# Antibody Fv variants against a clostridial acyl carrier protein

The target was an acyl carrier protein from Clostridia. The site was a largely helical surface with many charged and polar side chains.

Target sequence: MMLTEIRTRIAQQLNIPVDNITADSKLVDDLKADSLDIVELVTSLEEEYNIEISDEDIKNIRTVGDVVRFIESK

Starting Fv: VH: QVQLVQSGAEVKKPGASVKVSCKAFGYTFRRHDIHWVRQAPGQGLEWVGWIKPLKGRTNYAQKFQGRVTMTRDTSISTAYMELSRLRSDDTAVYYCAREHPFMIYLDIWGQGTMVTVSS VL: DIQMTQSPSSVSASVGDRVTIACRASESIDEALNWYQQRPGKAPQLLIYAANKLHSGVPSRFSGSGSGTDFTLTINSLQPEDFATYYCQQVYSPRSTFGGGTKLEIK

Predicted complex (target, then binder):
């Protein structure tokens, strides 16, 4: 399922246990992603799903679940 | 045109170190993690670790902790794996492989580098 | 680390046969499992990712199934080019692991 794909990508990108990642996990506050991590994740999402993610879209993406819902809306 | 080209075969004595290079062509190097996977003669695949090209972060399989170092030079799109304190059971073909930028799978593999460790 | 066990270690089959290869994880990995084919003398090639999704260009006779701990790779109507060794790989953990491989030989 898409949540597993996103959790495993984030776990590898941030080098943290995947079991620490849930849909409610906040990318910055909980998982400690920095600005470069966010840019890298956004770039990966745009390329994989052939989408554009605006700066305004990024404001509405705070949790892992927000990532899933954003991709599913496309 | 997308490919990974590895350095040539190495013959080493026990106790030595080896450094294998993996040069990327035809894609944006910083966007794809590089994995190292080895295969002893007649044996299966064994994951060694990965390196993230952008920040240089690494993760190594437990058995290689303290003996392997993975690095990269982004200016020449090249990843490196160095294995120290070699022993005969390190004899293997060492592959580098490119990870997809989002999905975790290895879609492009280098040709492999044979490392032989013998007295 | 998550251990991956493949069975059988080898299988003998004829062109046209249906072959099933199993892979078991020591703990749940959801669907984070890949399958690779390695022909003799060649680097591995990706067949299936996310347990059941075919990589681009892979023939439809290959299919994958499973979730959690038990996974299978199925080859329908075996072709001569399918005689190779097959590996599963878990990518649930940042420390990835491969199964021991299954060698598919011509009968």
């Amino acid at each position: 399922m898409m949540l597993t794909e996103i959790r495993t990508r984030i776990a590898q990108q941030l080098n943290i246990p995947v079991d620490n990642i849930t849909a409610d996990s906040k990318l910055v506050d909980d998982l400690k992603a920095d600005s470069l991590d966010i840019v890298e994740l956004v770039t990966s999402l745009e390329e994989e799903y052939n989408i554009e993610i605006s700066d305004e879209d990024i404001k509405n993406i705070r949790t892992v679940g927000d990532v899933v819902r954003f991709i599913e809306s496309k | 045109q997308v490919q990974l080209v590895q350095s040539g075969a190495e013959v080493k004595k026990p106790g030595a170190s080896v450094k294998v290079s993996c040069k990327a062509f035809g894609y944006t190097f910083r966007r794809h993690d590089i994995h190292w996977v080895r295969q002893a003669p007649g044996q299966g695949l064994e994951w060694v670790g990965w390196i993230k090209p952008l920040k240089g972060r690494t993760n190594y399989a437990q058995k290689f902790q303290g003996r392997v170092t993975m690095t990269r030079d982004t200016s020449i799109s090249t990843a490196y794996m160095e294995l120290s304190r070699l022993r005969s059971d390190d004899t293997a073909v060492y592959y580098c492989a490119r990870e997809h930028p989002f999905m975790i799978y290895l879609d492009i593999w280098g040709q492999g580098t044979m490392v032989t460790v013998s007295s | 680390d998550i251990q991956m066990t493949q069975s059988p270690s080898s299988v003998s089959a004829s062109v046209g046969d249906r072959v099933t290869i199993a892979c078991r994880a020591s703990e749940s990995i959801d669907e984070a499992l890949n399958w690779y084919q390695q022909r003799p003398g060649k680097a591995p090639q990706l067949l299936i990712y996310a347990a059941n999704k075919l990589h681009s260009g892979v023939p439809s006779r290959f299919s994958g199934s499973g979730s959690g701990t038990d996974f299978t790779l199925t080859i329908n109507s075996l072709q001569p080019e399918d005689f190779a060794t097959y590996y599963c790989q878990q990518v649930y953990s940042p420390r990835s692991t491969f199964g021991g491989g299954t060698k598919l030989e011509i009968k």

All structures and binding effects described here were computed, not measured. Antibody residues are marked heavy or light and numbered sequentially along each chain; unmarked residues belong to the target. Each variant was built on and compared with the baseline, the best design up to that point, and only improvements were carried forward.

## Heavy D33N + heavy K52D + light Y92T

This variant was a poorer predicted binder. In the baseline, heavy D33 formed a salt bridge with R9, heavy K52 hydrogen-bonded to the Q12 backbone, and light Y92 bonded to R7 and D19. The variant had no reliable pose, and the three effects could not be separated.

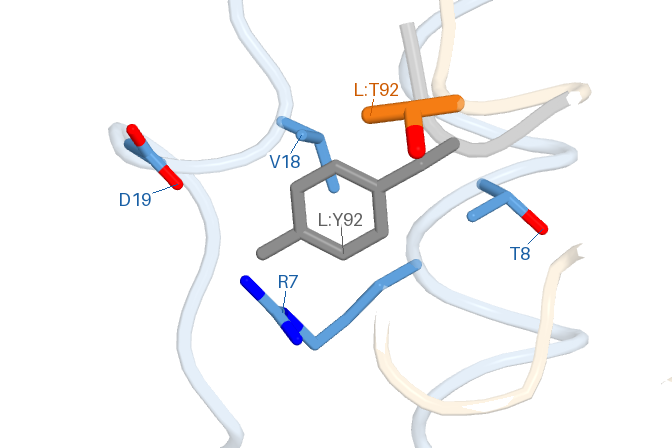
Light Y92T overlaid on the baseline pose near R7, T8, V18 and D19, with the old side chain gray, the new one orange and target residues blue. Throughout, dashed lines are the polar contacts of just the one model drawn; the discussion ignores those that don't recur across predictions.

## Heavy W50N

The predicted effect was negative. Heavy W50, in CDR-H2, had rested against Q12 and N15. Asparagine probably could not replace the broad indole surface, although its own placement was uncertain.

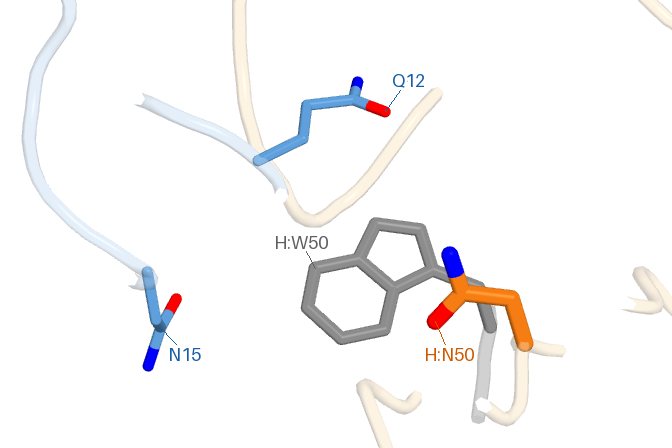
Heavy W50N beside Q12 and N15.

## Heavy I104D + light E31F

The pair gave a poorer predicted binder, with no dependable pose. Heavy I104, in CDR-H3, had packed against T8, R9 and Q12, whereas light E31 only grazed M1 and T4. Burying a carboxylate in place of isoleucine may have been costly, but neither mutation was tested alone.

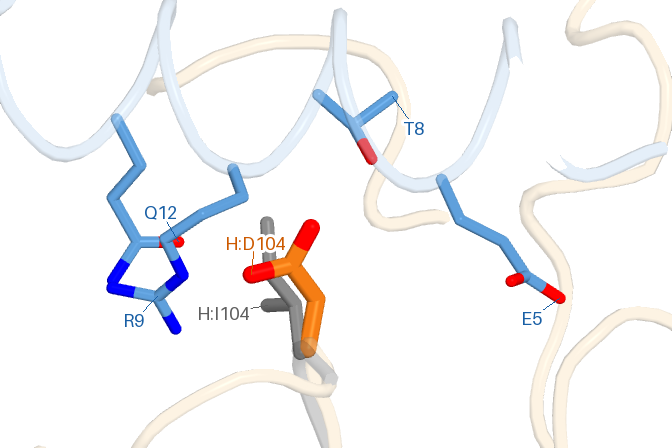
Heavy I104D overlaid on the baseline pose, with E5, T8, R9 and Q12.

## Heavy E99L + light E31D

These mutations had a negative predicted effect. Leucine could supply neither the salt bridge to R9 nor the hydrogen bond to Q12 made by heavy E99 in CDR-H3. Light E31D shortened a peripheral acid. The complex was not modelled reliably, and each mutation's share remained unknown.

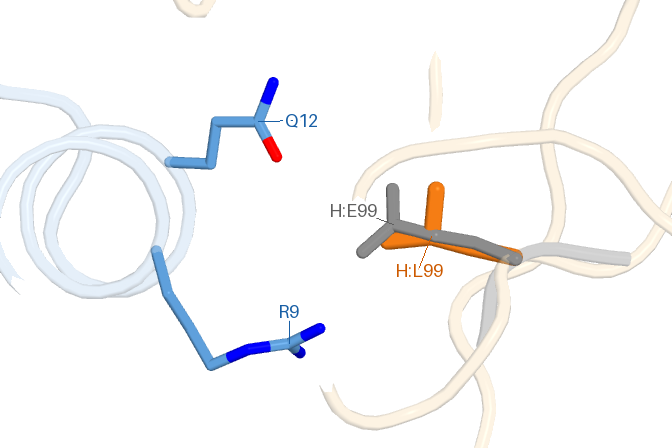
Heavy E99L beside R9 and Q12.

## Light P94V

Light P94V produced a far better predicted binder and became the baseline. The CDR-L3 proline had touched A11 and Q12; valine kept only A11. Elsewhere, the heavy T58 backbone gained a hydrogen bond to N15, and light Y92 gained packing against T4. Removing proline's constraint may have let the Fv settle differently, since the local contacts did not explain the gain.

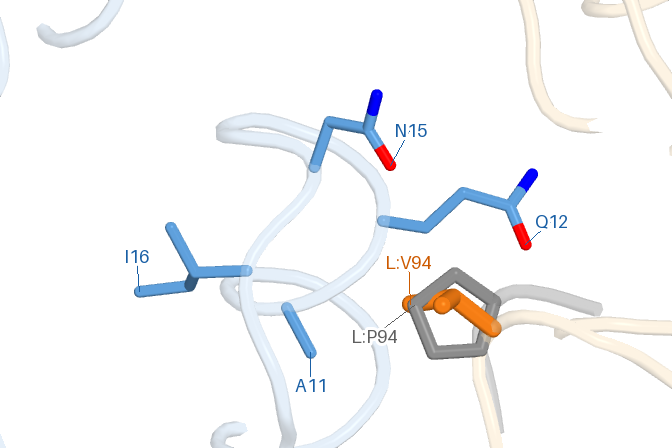
Light P94V with A11, Q12, N15 and I16.

## Heavy F102N

The predicted effect was strongly negative. Heavy F102, in CDR-H3, had nestled between two helical stretches, against E5, I6 and R9 on one and S44, L45, E48 and Y49 on the other. The variant could not be placed reliably; a small polar amide probably could not fill that space.

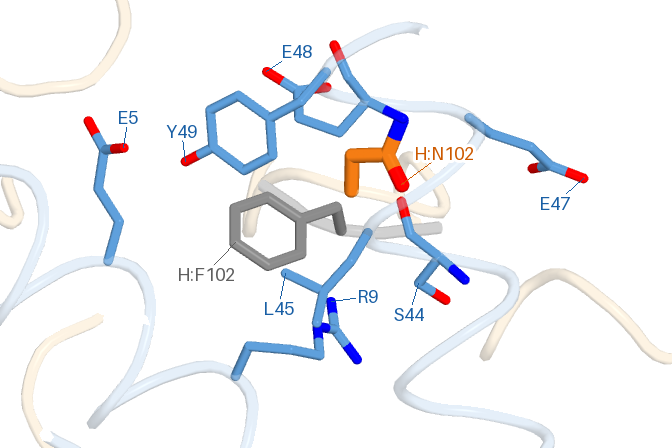
Heavy F102N overlaid on the baseline pose, among E5, R9, S44, L45, E48 and Y49.

## Heavy R31L

Leucine at this CDR-H1 position made a poorer predicted binder. Arginine had packed against T43, hydrogen-bonded to S44 and paired with E47. Leucine merely brushed T43, and the heavy P101 backbone also lost its bond to S44. This polar, acidic patch appeared to suit a long cationic side chain.

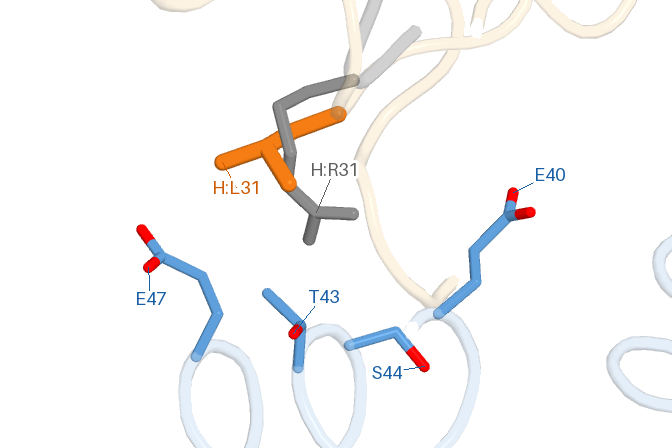
Heavy R31L with E40, T43, S44 and E47.

## Heavy N59D

This mutation had a large negative predicted effect and left the pose unresolved. Heavy N59, in CDR-H2, had hydrogen-bonded to N15 in a target loop. Aspartate is similar in size but charged and lacks the amide's hydrogen-bond donor, and either difference could have mattered.

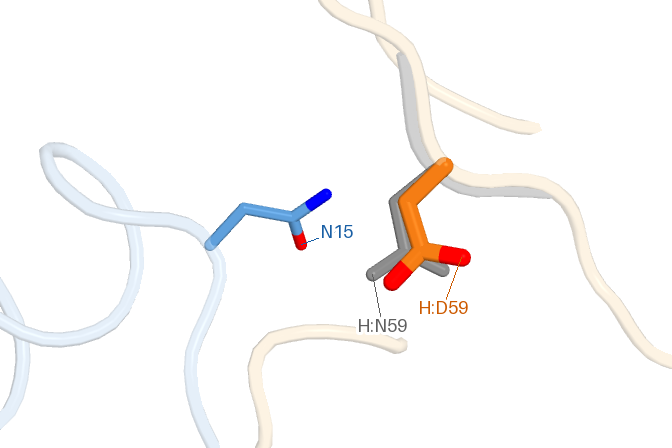
Heavy N59D overlaid on the baseline pose beside N15.

## Heavy D33H + heavy I104Y + light E31I

The combination was a far poorer predicted binder. Heavy D33 and heavy I104 had both engaged R9 and Q12, and light E31 in this baseline bonded to the M1 backbone. Two bulkier rings might have crowded the helix, but no trustworthy pose was available to assign a cause.

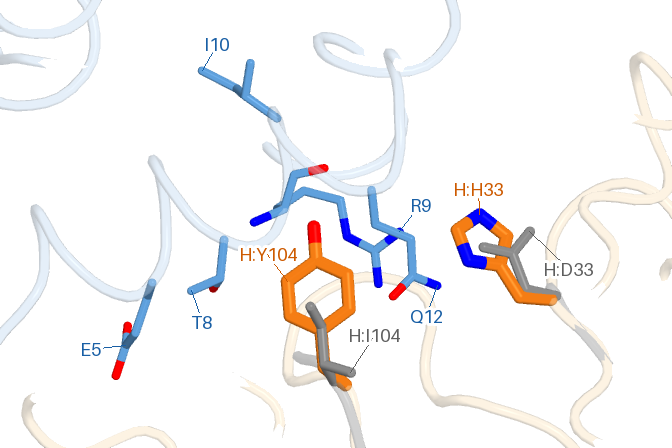
Heavy I104Y + heavy D33H overlaid on the baseline pose, with E5, T8, R9, I10 and Q12.

## Light D30E + light E31H

The predicted effect was positive, and both CDR-L1 mutations entered the baseline. Light E30 preserved the hydrogen bond to T4 and the salt bridge with R7. Light H31 exchanged the glutamate's M1 contacts for packing against T4 and E5 and a hydrogen bond to E5. Removing an acid near E5 plausibly helped, though that change was not isolated. The heavy P101 backbone gained a bond to R9, while light K53 lost its E5 salt bridge and light Y92 its T4 contact.

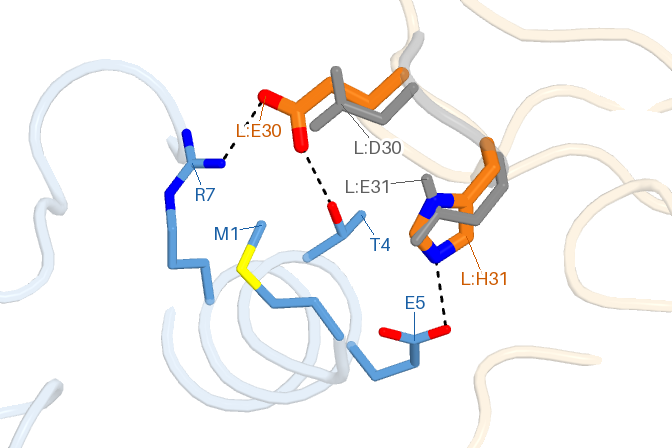
Light D30E + light E31H with M1, T4, E5 and R7.

## Heavy K52N + heavy P101I

This pair yielded a much poorer predicted binder. Heavy N52 bonded to E40, replacing a lysine that had touched Q13 and sat near the like-charged R9. Heavy I101 packed against S44 and E47 but lacked proline's backbone bond to S44. Contacts from heavy R31 to S44, heavy W50 to N15 and heavy L54 to L36 also disappeared, suggesting a wider shift of the heavy-chain loops.

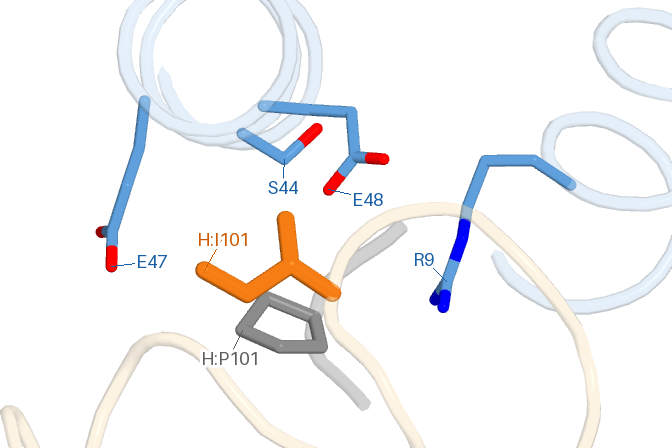
Heavy P101I with R9, S44, E47 and E48.

## Heavy P101H + heavy F102D + heavy I104T

Together these had a strongly negative predicted effect. The original CDR-H3 residues had supplied backbone bonds to R9 and S44 and extensive packing against the helices. No reliable pose emerged, but lost hydrophobic surface and a new acid near E5 and E48 were plausible causes.

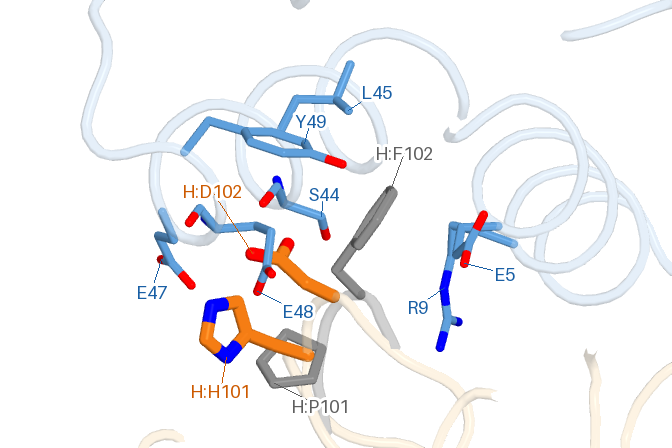
Heavy F102D + heavy P101H overlaid on the baseline pose, among E5, R9, S44, L45, E47, E48 and Y49.

## Heavy K52Y

Heavy K52Y was a far poorer predicted binder, with an uncertain pose. The lysine had lain against Q13 and near R9, so removing a repulsive charge was evidently not sufficient. A rigid aromatic ring may have fitted badly here.

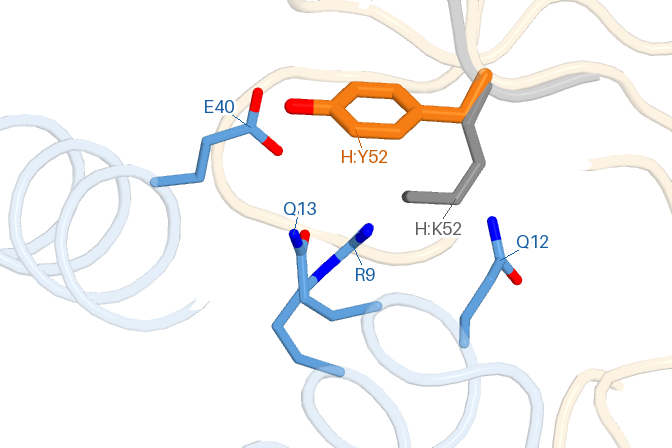
Heavy K52Y overlaid on the baseline pose, with R9, Q12, Q13 and E40.

## Heavy R31G + heavy K52R + light Y92A

The predicted effect was large and negative. The mutations removed side chains that had bonded to S44 and E47 (heavy R31) and to R7 and D19 (light Y92), while retaining a positive charge at the position near R9. Any of these could have contributed, and the new contacts could not be established.

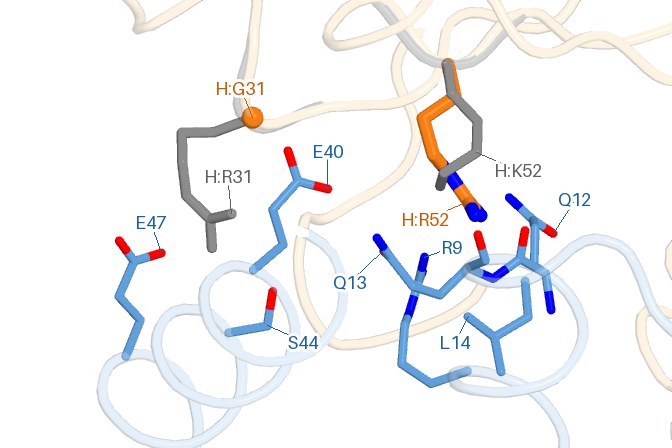
Heavy K52R + heavy R31G overlaid on the baseline pose, with R9, Q12, Q13, E40, S44 and E47.

## Heavy D33T + heavy K52N + heavy T58F

This variant was a better predicted binder, and all three mutations were kept. Heavy T33 gave up the R9 salt bridge but still bonded to Q12. Heavy N52 made no persistent contact, ending both the Q13 packing and the like-charge approach to R9. Heavy F58 retained the backbone bond to N15, with no evident role for its ring. Heavy R31 gained a salt bridge with E40, and heavy R57 gained packing against L14.

Relief of repulsion may have offset the lost salt bridge, although no mutation was isolated. Heavy K52N had fared badly alongside heavy P101I, so its partners appeared to matter.

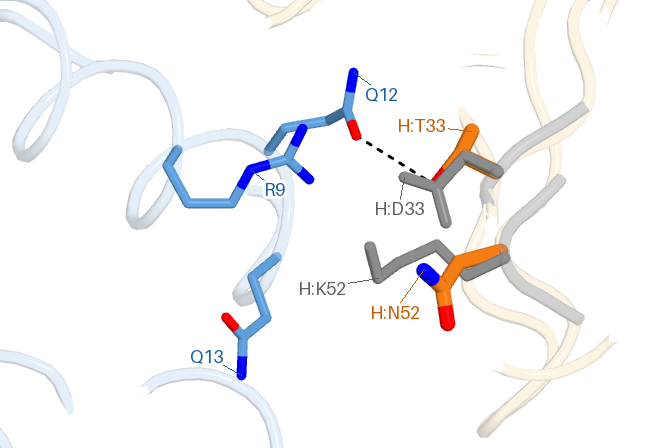
Heavy D33T + heavy K52N with R9, Q12 and Q13.

## Heavy D33T + K52N + T58F with light D30E + E31H + P94V

The best design carried these six mutations. It was a far better predicted binder than the start, with a confidently modelled interface.

Final Fv: VH: QVQLVQSGAEVKKPGASVKVSCKAFGYTFRRHTIHWVRQAPGQGLEWVGWINPLKGRFNYAQKFQGRVTMTRDTSISTAYMELSRLRSDDTAVYYCAREHPFMIYLDIWGQGTMVTVSS VL: DIQMTQSPSSVSASVGDRVTIACRASESIEHALNWYQQRPGKAPQLLIYAANKLHSGVPSRFSGSGSGTDFTLTINSLQPEDFATYYCQQVYSVRSTFGGGTKLEIK

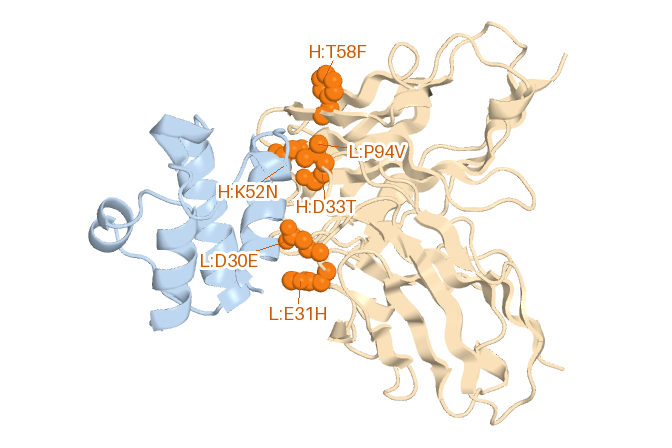
The whole final complex, with the target pale blue, the Fv pale orange and side chains that differ from the start as orange spheres.

The predictions favored a hydrophobic CDR-H3 center, with aromatic heavy F102 between the helices and aliphatic heavy I104 against T8, R9 and Q12. Around it, they favored a broad ring at heavy 50, a neutral amide at heavy 59 facing N15, and arginine at heavy 31 facing E40 and E47. On the light chain, valine was much preferred to proline at position 94.

Support was less direct for acids at heavy 99 and light 30 facing R9 and R7, hydrogen-bonding rings at light 31 and light 92, proline at heavy 101, and small neutral polar residues at heavy 33 and heavy 52, because these were changed only in combinations. The predictions disfavored small polar replacements for the packed heavy-chain aromatics, an acid at heavy 59, leucine at heavy 31 and tyrosine at heavy 52.